The surface covered by this three-helix minibinder on FtsE, a bacterial cell division ATP-binding protein, spans helices, strands and loops, with nonpolar side chains set among charged ones. All structures and outcomes described here are computed predictions, untested by experiment.

Target sequence: MEDSRDTIISFRNAEIVNGENTVIYGLDMDVRKGDFVYIIGRVGSGKTSIIRTITAENPLYSGEGTVCGYDLRRIKEKEIPYLRRKMGVVFQDFQLLMDRSVEENLSFVLKATGWKSQSRIEERIREVLLAVGMSSKAHKMPHQLSGGEQQRIAIARSLLNSPEVIIADEPTGNLDPDTAEGIMQLLTGINTKRGTAIVMVTHNKAIVEKYHGRVFVCADESCKEQILSGNDTEDTPADQENESDKQTETSPENEQ

Starting binder sequence: MTEEEWLELFKKAISSYVKKGDERAVDLLFFIAEFSGMYKIVKELLKWYKEEFPDFPEPKRFR

The predicted pose of the binder on its target:
Amino acid sequence: MEDSRDTIISFRNAEIVNGENTVIYGLDMDVRKGDFVYIIGRVGSGKTSIIRTITAENPLYSGEGTVCGYDLRRIKEKEIPYLRRKMGVVFQDFQLLMDRSVEENLSFVLKATGWKSQSRIEERIREVLLAVGMSSKAHKMPHQLSGGEQQRIAIARSLLNSPEVIIADEPTGNLDPDTAEGIMQLLTGINTKRGTAIVMVTHNKAIVEKYHGRVFVCADESCKEQILSGNDTEDTPADQENESDKQTETSPENEQ
Amino acid sequence: MTEEEWLELFKKAISSYVKKGDERAVDLLFFIAEFSGMYKIVKELLKWYKEEFPDFPEPKRFR
């Protein structure tokens, strides 16, 4: 079907686990090419467990789940690495190898993922550094970079193998507001200009309100899409108490 | 590179970072191995790691 070609992530009636505990029941979620998806909720609400299920770090025991064309209920251990090559992962704390330069950080990942030609490796590094606005910084050591610059390099690393989806776990959580804006503009650009799907876990309401996307709200062992009637910020009478009230509300009939 | 050559390269890099006490770099190296399609290497690497550095913390992704 033509819609299955654009679908990157699909869960139907899925149980999301953390260890032996189910943390989310009945997850229904789809992410398509070009989607920017937020997963929000309180600490312990299951946001990270959804991410770990997507990356096949946690198993899927119940329901249906497909990621990047792989059936998570039937995926074999030998297939998991190929699934993971179709996604990029961005962490809150950047995680660069501090004993080598930016370009050496990126080259290590390309070599580890099967790239053999030095000239193609060098070209790919130039391409991703250009994409994140860091062309002049290839020779820098990570300690010579600001936190925002380190996160741009981590995003470049996630782009190396041309992923279908970027999974971002609190990508702005350690950044001041102005730097966080720059990272969000970068992620938005990757999403809109390249069509790369983005799934972002965050608790930052201001970012979610400013940078439009689909919103899934994790609360009460559930994670449901928050359906808005056209103007997200104006039609979201968000109670300032917490997001669980509006996140546990199923999408009402959206006629009108 | 062969699987044996990659295994030895990861072991050398991990050993160097363990000597420096750099838990974050060790965690990143396991992440790279895991997400780069080296599943068999990851299993052997983790077994070797636990035997070689029993007092150094396990990578966060395996706790």

Each trial makes one or two swaps in the running best binder, and they are carried forward only if they bring a predicted gain.

Q: What happens on swapping tyrosine 17 to leucine in helix 1 and leucine 28 to alanine in helix 2?

A: The pair brings a large predicted loss. Tyr17 normally lies against target Leu97 and hydrogen-bonds to Asp99, while binder Leu28 covers the target's Gln95 to Leu97 loop. The variant cannot be placed reliably, and neither swap can be blamed alone.

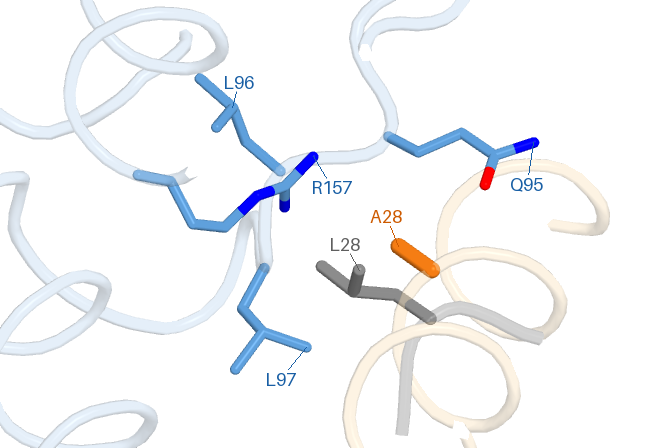
Leucine 28 to alanine, with the old side chain gray, the new one orange, and target Gln95, Leu96, Leu97 and Arg157 blue. Here and below, any dashes link polar atoms that lie close in one sampled model; a bond that most other predictions lack is treated as absent in the text.

Q: How does arginine 63 to alanine, at the tip of the binder's tail, fare?

A: It gives a predicted gain and is kept. The arginine has no stable partner and alanine only grazes the target, but neighboring Phe62 gains contacts with target Ile51, Arg52 and Thr55. Removing a positive charge may let the tail settle near Arg52.

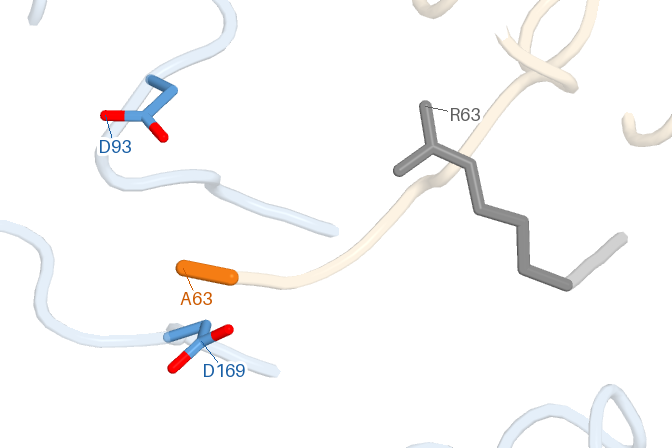
Arginine 63 to alanine near target Asp93 and Asp169, with the old binder laid onto the new pose.

Q: What does leucine 28 to glutamine do?

A: A loss is predicted. Glutamine hydrogen-bonds to the backbone of target Leu96 and Leu97, but gives up packing against Leu96 and Arg157, and the binder shifts. The new bonds probably do not repay the cost of burying a polar group.

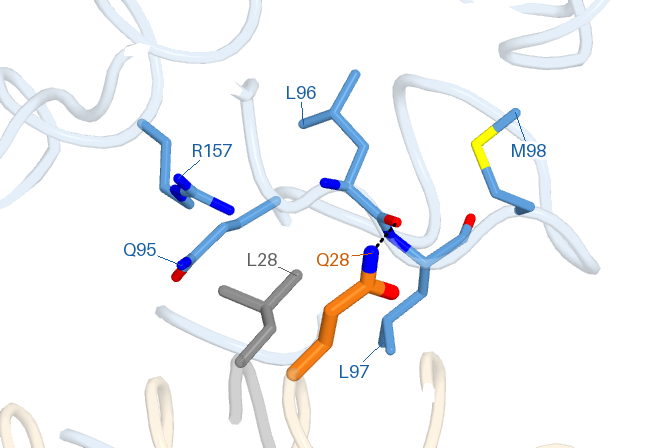
Leucine 28 to glutamine beside target Gln95 to Met98 and Arg157.

Q: And phenylalanine 10 to methionine, in helix 1?

A: This is a predicted loss. Both side chains touch target Phe108, but binder Trp6 now loses Phe108 and Lys111 on the target. A rigid ring may organize this cluster better than a flexible chain.

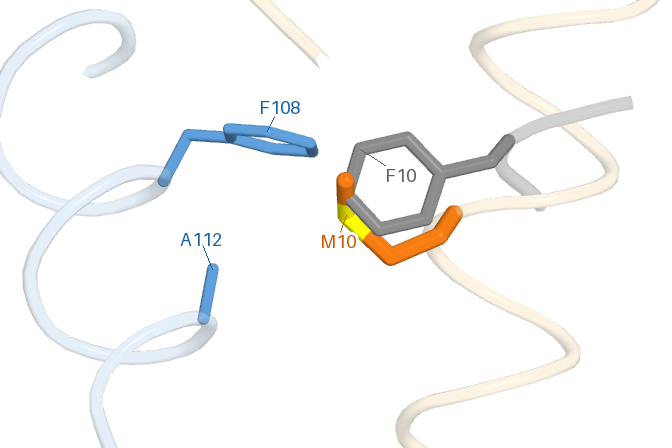
Phenylalanine 10 to methionine beside target Phe108 and Ala112.

Q: What if leucine 28 to glutamine comes with tyrosine 39 to tryptophan, in helix 3?

A: The predicted loss is large. Glutamine again finds target backbone while giving up packing. Tryptophan rests against target Lys78 and Pro81 but lacks tyrosine's hydrogen bond to Glu77. The binder shifts, and its Phe62 leaves target Ile51 and Arg52.

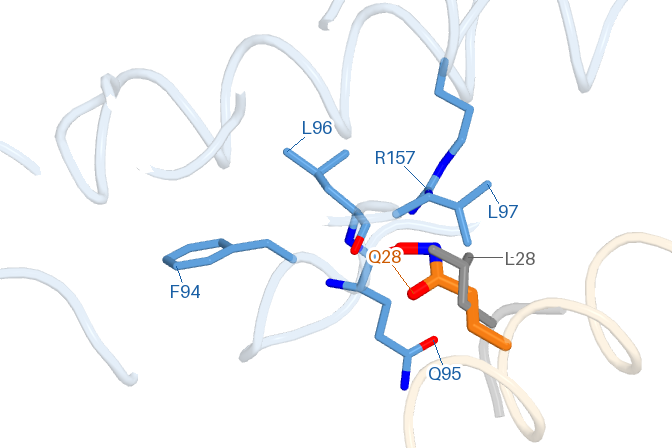
Leucine 28 to glutamine beside target Phe94 to Leu97 and Arg157.

Q: What follows from tyrosine 17 to tryptophan with arginine 61 to alanine, in the tail?

A: A large loss is predicted. The swaps remove a tyrosine that hydrogen-bonds to target Asp99 and an arginine that forms a salt bridge with target Glu57. Either could matter, and no dependable bound structure emerges to tell them apart.

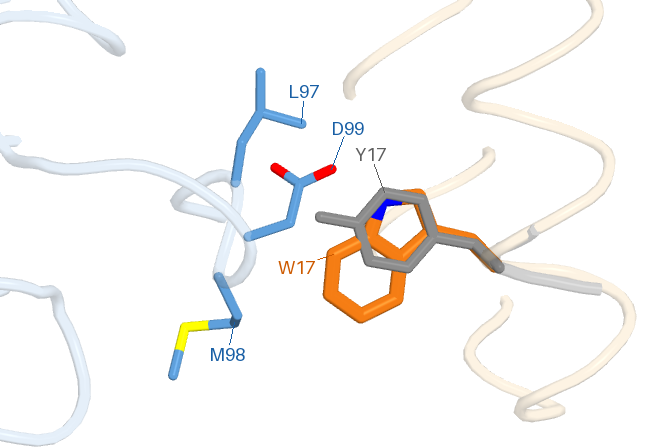
Tyrosine 17 to tryptophan beside target Leu97, Met98 and Asp99.

Q: How about serine 36 to aspartate, in the loop after helix 2?

A: The trial ends in a predicted loss. Serine sits against target Ala112 and Thr113, its backbone hydrogen-bonding to Arg85. Aspartate retains only Thr113 as the binder moves, suggesting little room for a larger, charged group.

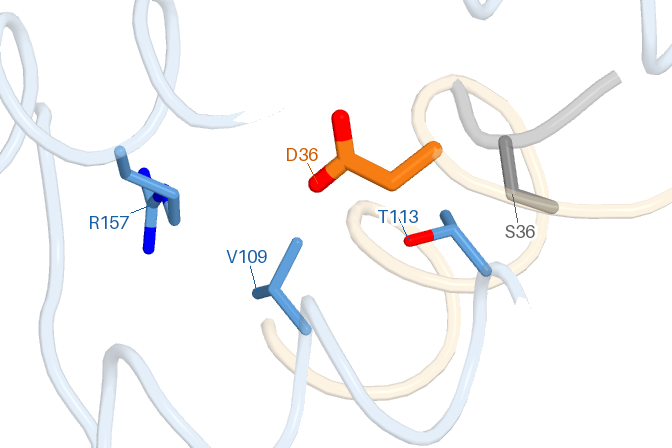
Serine 36 to aspartate near target Val109, Thr113 and Arg157, with the old binder laid onto the new pose.

Q: What comes of leucine 29 to phenylalanine in helix 2, plus lysine 60 to methionine in the tail?

A: Together they produce a large predicted loss. Leucine spans target Leu97 and Phe108, whereas phenylalanine meets only Leu97 in a shifted complex. Methionine replaces an unengaged lysine and just brushes target Arg52. The ring may fit poorly, though its effect is not isolated.

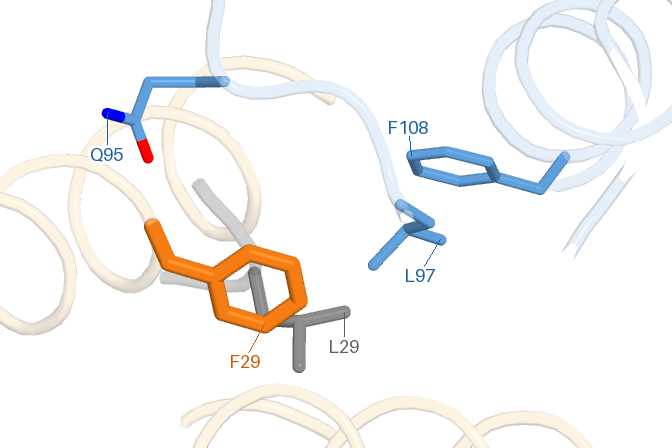
Leucine 29 to phenylalanine beside target Gln95, Leu97 and Phe108.

Q: What is the effect of phenylalanine 62 to tyrosine, in the tail?

A: It is a predicted loss. Phenylalanine nestles among target Ile51, Arg52, Thr55, Val89, Phe91 and Asp169, while tyrosine makes no lasting contact. The added hydroxyl is plausibly hard to bury there.

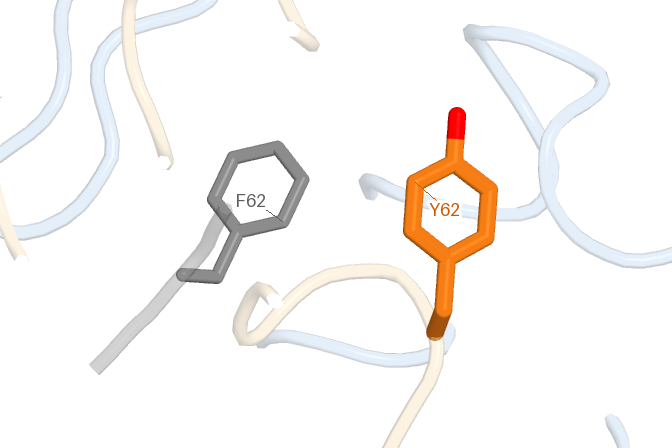
Phenylalanine 62 to tyrosine, with the old binder laid onto the new pose and no target residue close enough to draw.

Q: How does alanine 13 to methionine, in helix 1, turn out?

A: A predicted gain puts it into the running best. Alanine makes no consistent contact, but methionine reaches target Phe108. Its long nonpolar chain likely suits that ring, even though binder Leu9 loses the same contact and Tyr17 loses a hydrogen bond to the backbone of target Asp99.

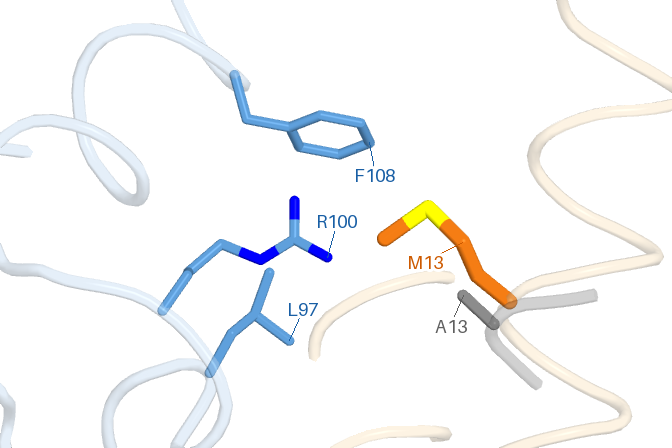
Alanine 13 to methionine beside target Leu97, Arg100 and Phe108.

Q: What about tryptophan 6 to lysine, early in helix 1?

A: The result is a large predicted loss. Tryptophan covers target Phe108, Lys111 and Ala112, and lysine merely skims Ala112. Lost packing and a positive charge near target Lys111 may both contribute.

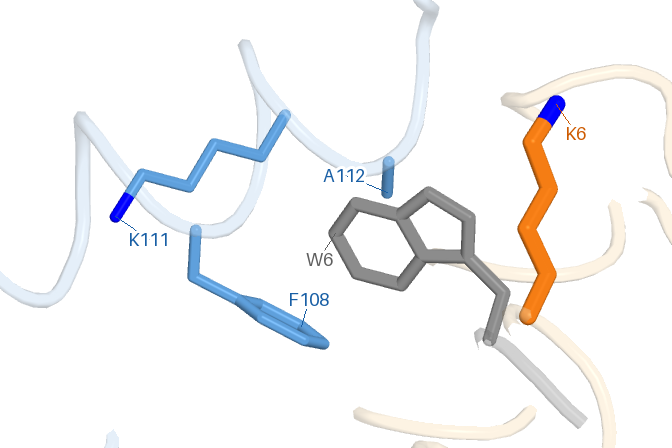
Tryptophan 6 to lysine beside target Phe108, Lys111 and Ala112.

Q: What do phenylalanine 31 to tryptophan, in helix 2, and lysine 60 to isoleucine do together?

A: They give a predicted loss. Either ring contacts target Val89 and Phe91, and neither residue at binder position 60 engages steadily. The contacts leave this result unexplained.

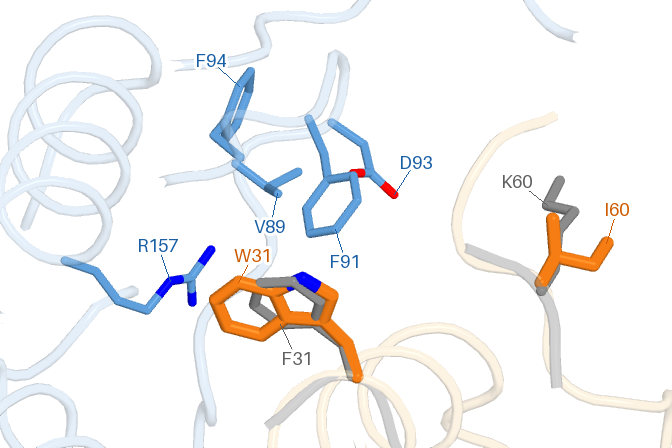
Phenylalanine 31 to tryptophan and lysine 60 to isoleucine, with target Val89, Phe91 and Phe94 among the residues drawn.

Q: And tryptophan 6 to isoleucine with lysine 60 to leucine?

A: Here the predicted loss is large. Isoleucine keeps only target Ala112, and position 60 stays unengaged. Binder Phe62 also parts from target Thr55, Val89 and Phe91, so the cost could arise at either end of the chain.

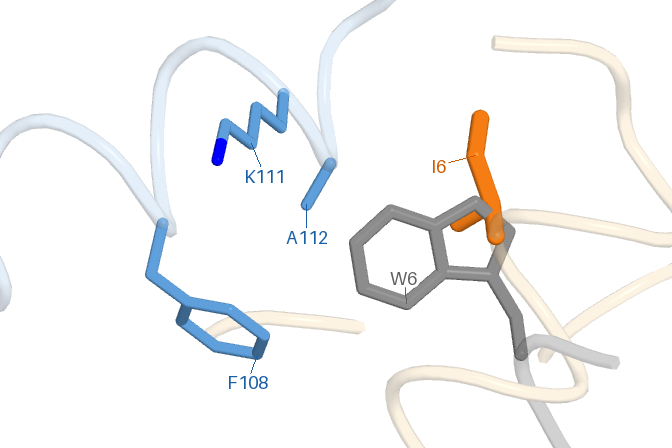
Tryptophan 6 to isoleucine beside target Phe108, Lys111 and Ala112.

Q: What happens with serine 36 to phenylalanine?

A: It brings a large predicted loss. The ring meets target Val109 and Thr113, but the backbone hydrogen bond to Arg85 disappears. The binder shifts, pulling its Phe31 off target Val89 and its Ile32 off Val109. As with aspartate, the loop seems short of space.

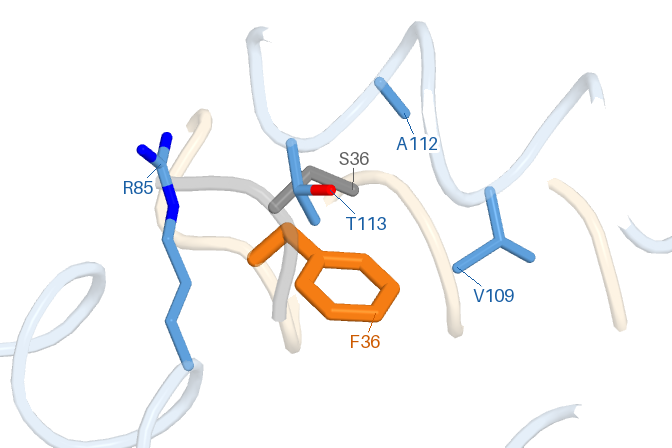
Serine 36 to phenylalanine beside target Arg85, Val109, Ala112 and Thr113.

Q: How does glutamate 34 to tryptophan, in helix 2, fare?

A: A loss is predicted. Glutamate makes only glancing contact with target Pro81 and Arg84. Tryptophan lies against Arg84, but binder Phe62 loses target Thr55 and Val89, perhaps because the added bulk disturbs the tail.

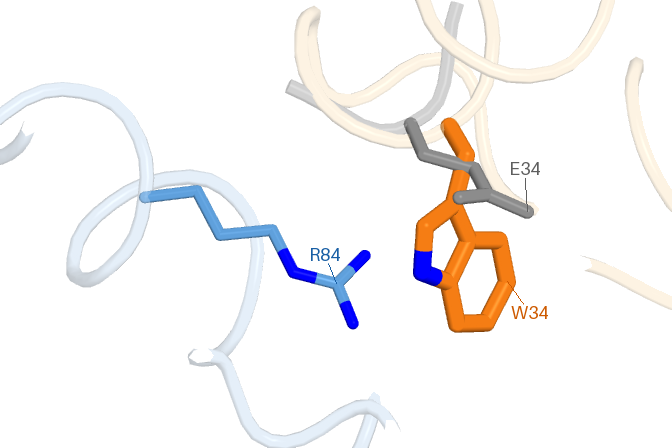
Glutamate 34 to tryptophan beside target Arg84.

Q: What does phenylalanine 31 to valine do?

A: This swap yields a predicted loss. Phenylalanine touches both Val89 and Phe91 on a target strand. Valine meets only Phe91 and is probably too short to span both.

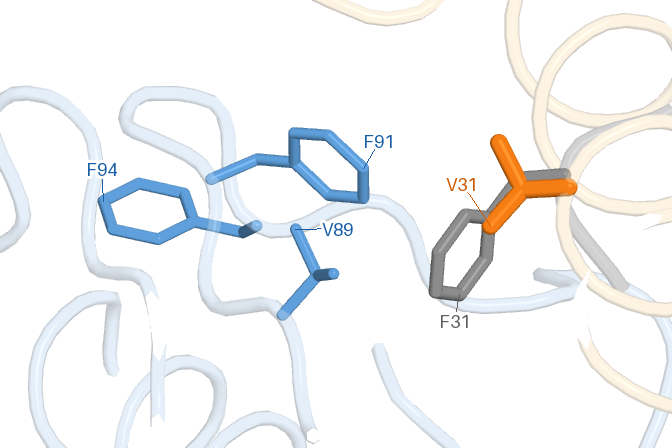
Phenylalanine 31 to valine beside target Val89, Phe91 and Phe94.

Q: What comes of tryptophan 6 to valine with glutamate 34 to glutamine?

A: The pair gives a predicted gain, and both swaps are kept. Glutamine hydrogen-bonds to target Arg84, which glutamate only grazes. Valine retains just target Ala112, but binder Met1, Leu9 and Phe10 pick up target Lys111, Phe108 and Ala112 respectively, while a few other contacts lapse. The new bond and repacking may offset the missing ring, but neither swap can take sole credit.

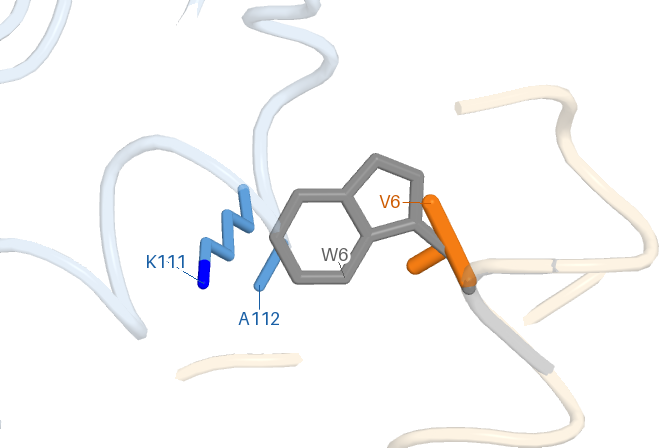
Tryptophan 6 to valine near target Lys111 and Ala112, with the old binder laid onto the new pose.

Q: How about phenylalanine 35 to valine, at the end of helix 2?

A: A large predicted loss follows. Phenylalanine reaches target Arg84, Met87 and Val89, while valine keeps only Arg84, likely leaving nonpolar surface uncovered. Binder Gly37 also loses its backbone hydrogen bond with target Pro81.

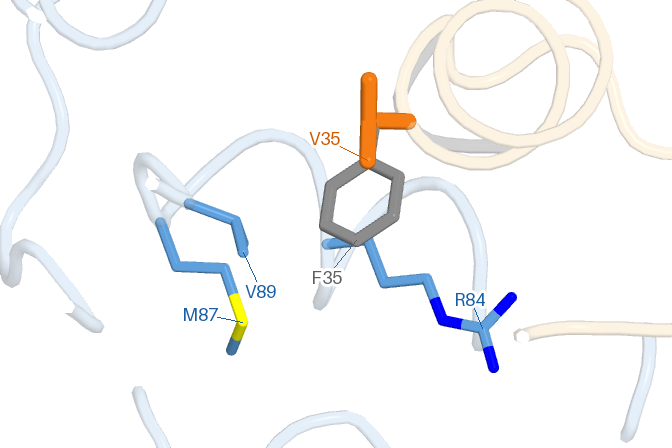
Phenylalanine 35 to valine beside target Arg84, Met87 and Val89.

The overall best design, a large predicted gain over the start, combines tryptophan 6 to valine, alanine 13 to methionine, glutamate 34 to glutamine and arginine 63 to alanine.

Final binder sequence: MTEEEVLELFKKMISSYVKKGDERAVDLLFFIAQFSGMYKIVKELLKWYKEEFPDFPEPKRFA

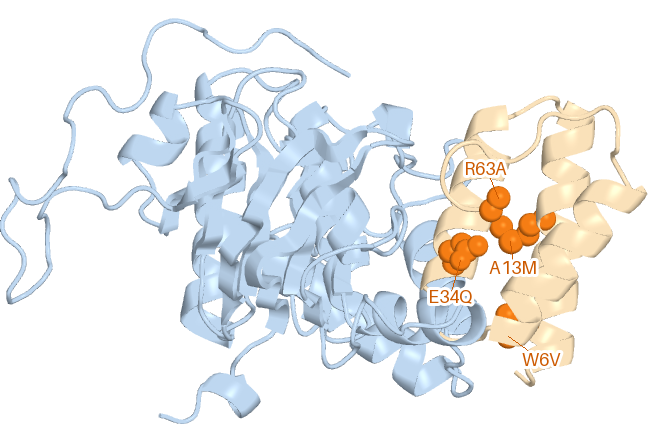
The whole final complex, with the target pale blue, the binder pale orange and the changed side chains as orange spheres.

The predictions favor a binder that covers two nonpolar regions of FtsE. Around target Leu97 and Phe108, they prefer phenylalanine at binder position 10, methionine at 13 and leucine at 28, and probably leucine at 29. Across target Met87, Val89, Phe91 and Phe94, they prefer phenylalanines at binder positions 31, 35 and 62.

Polar partners complete the modelled interface: binder Tyr17 and Lys20 with target Asp99, binder Gln34 with target Arg84, and binder Arg61 with target Glu57, although their separate contributions are unresolved. Small residues are favored at binder positions 36 and 63, and valine serves at 6 when accompanied by Gln34. The predictions argue against lysine at 6, glutamine at 28, tryptophan at 34, bulk or negative charge at 36, shrinking 31 or 35 to valine, and adding a hydroxyl at 62.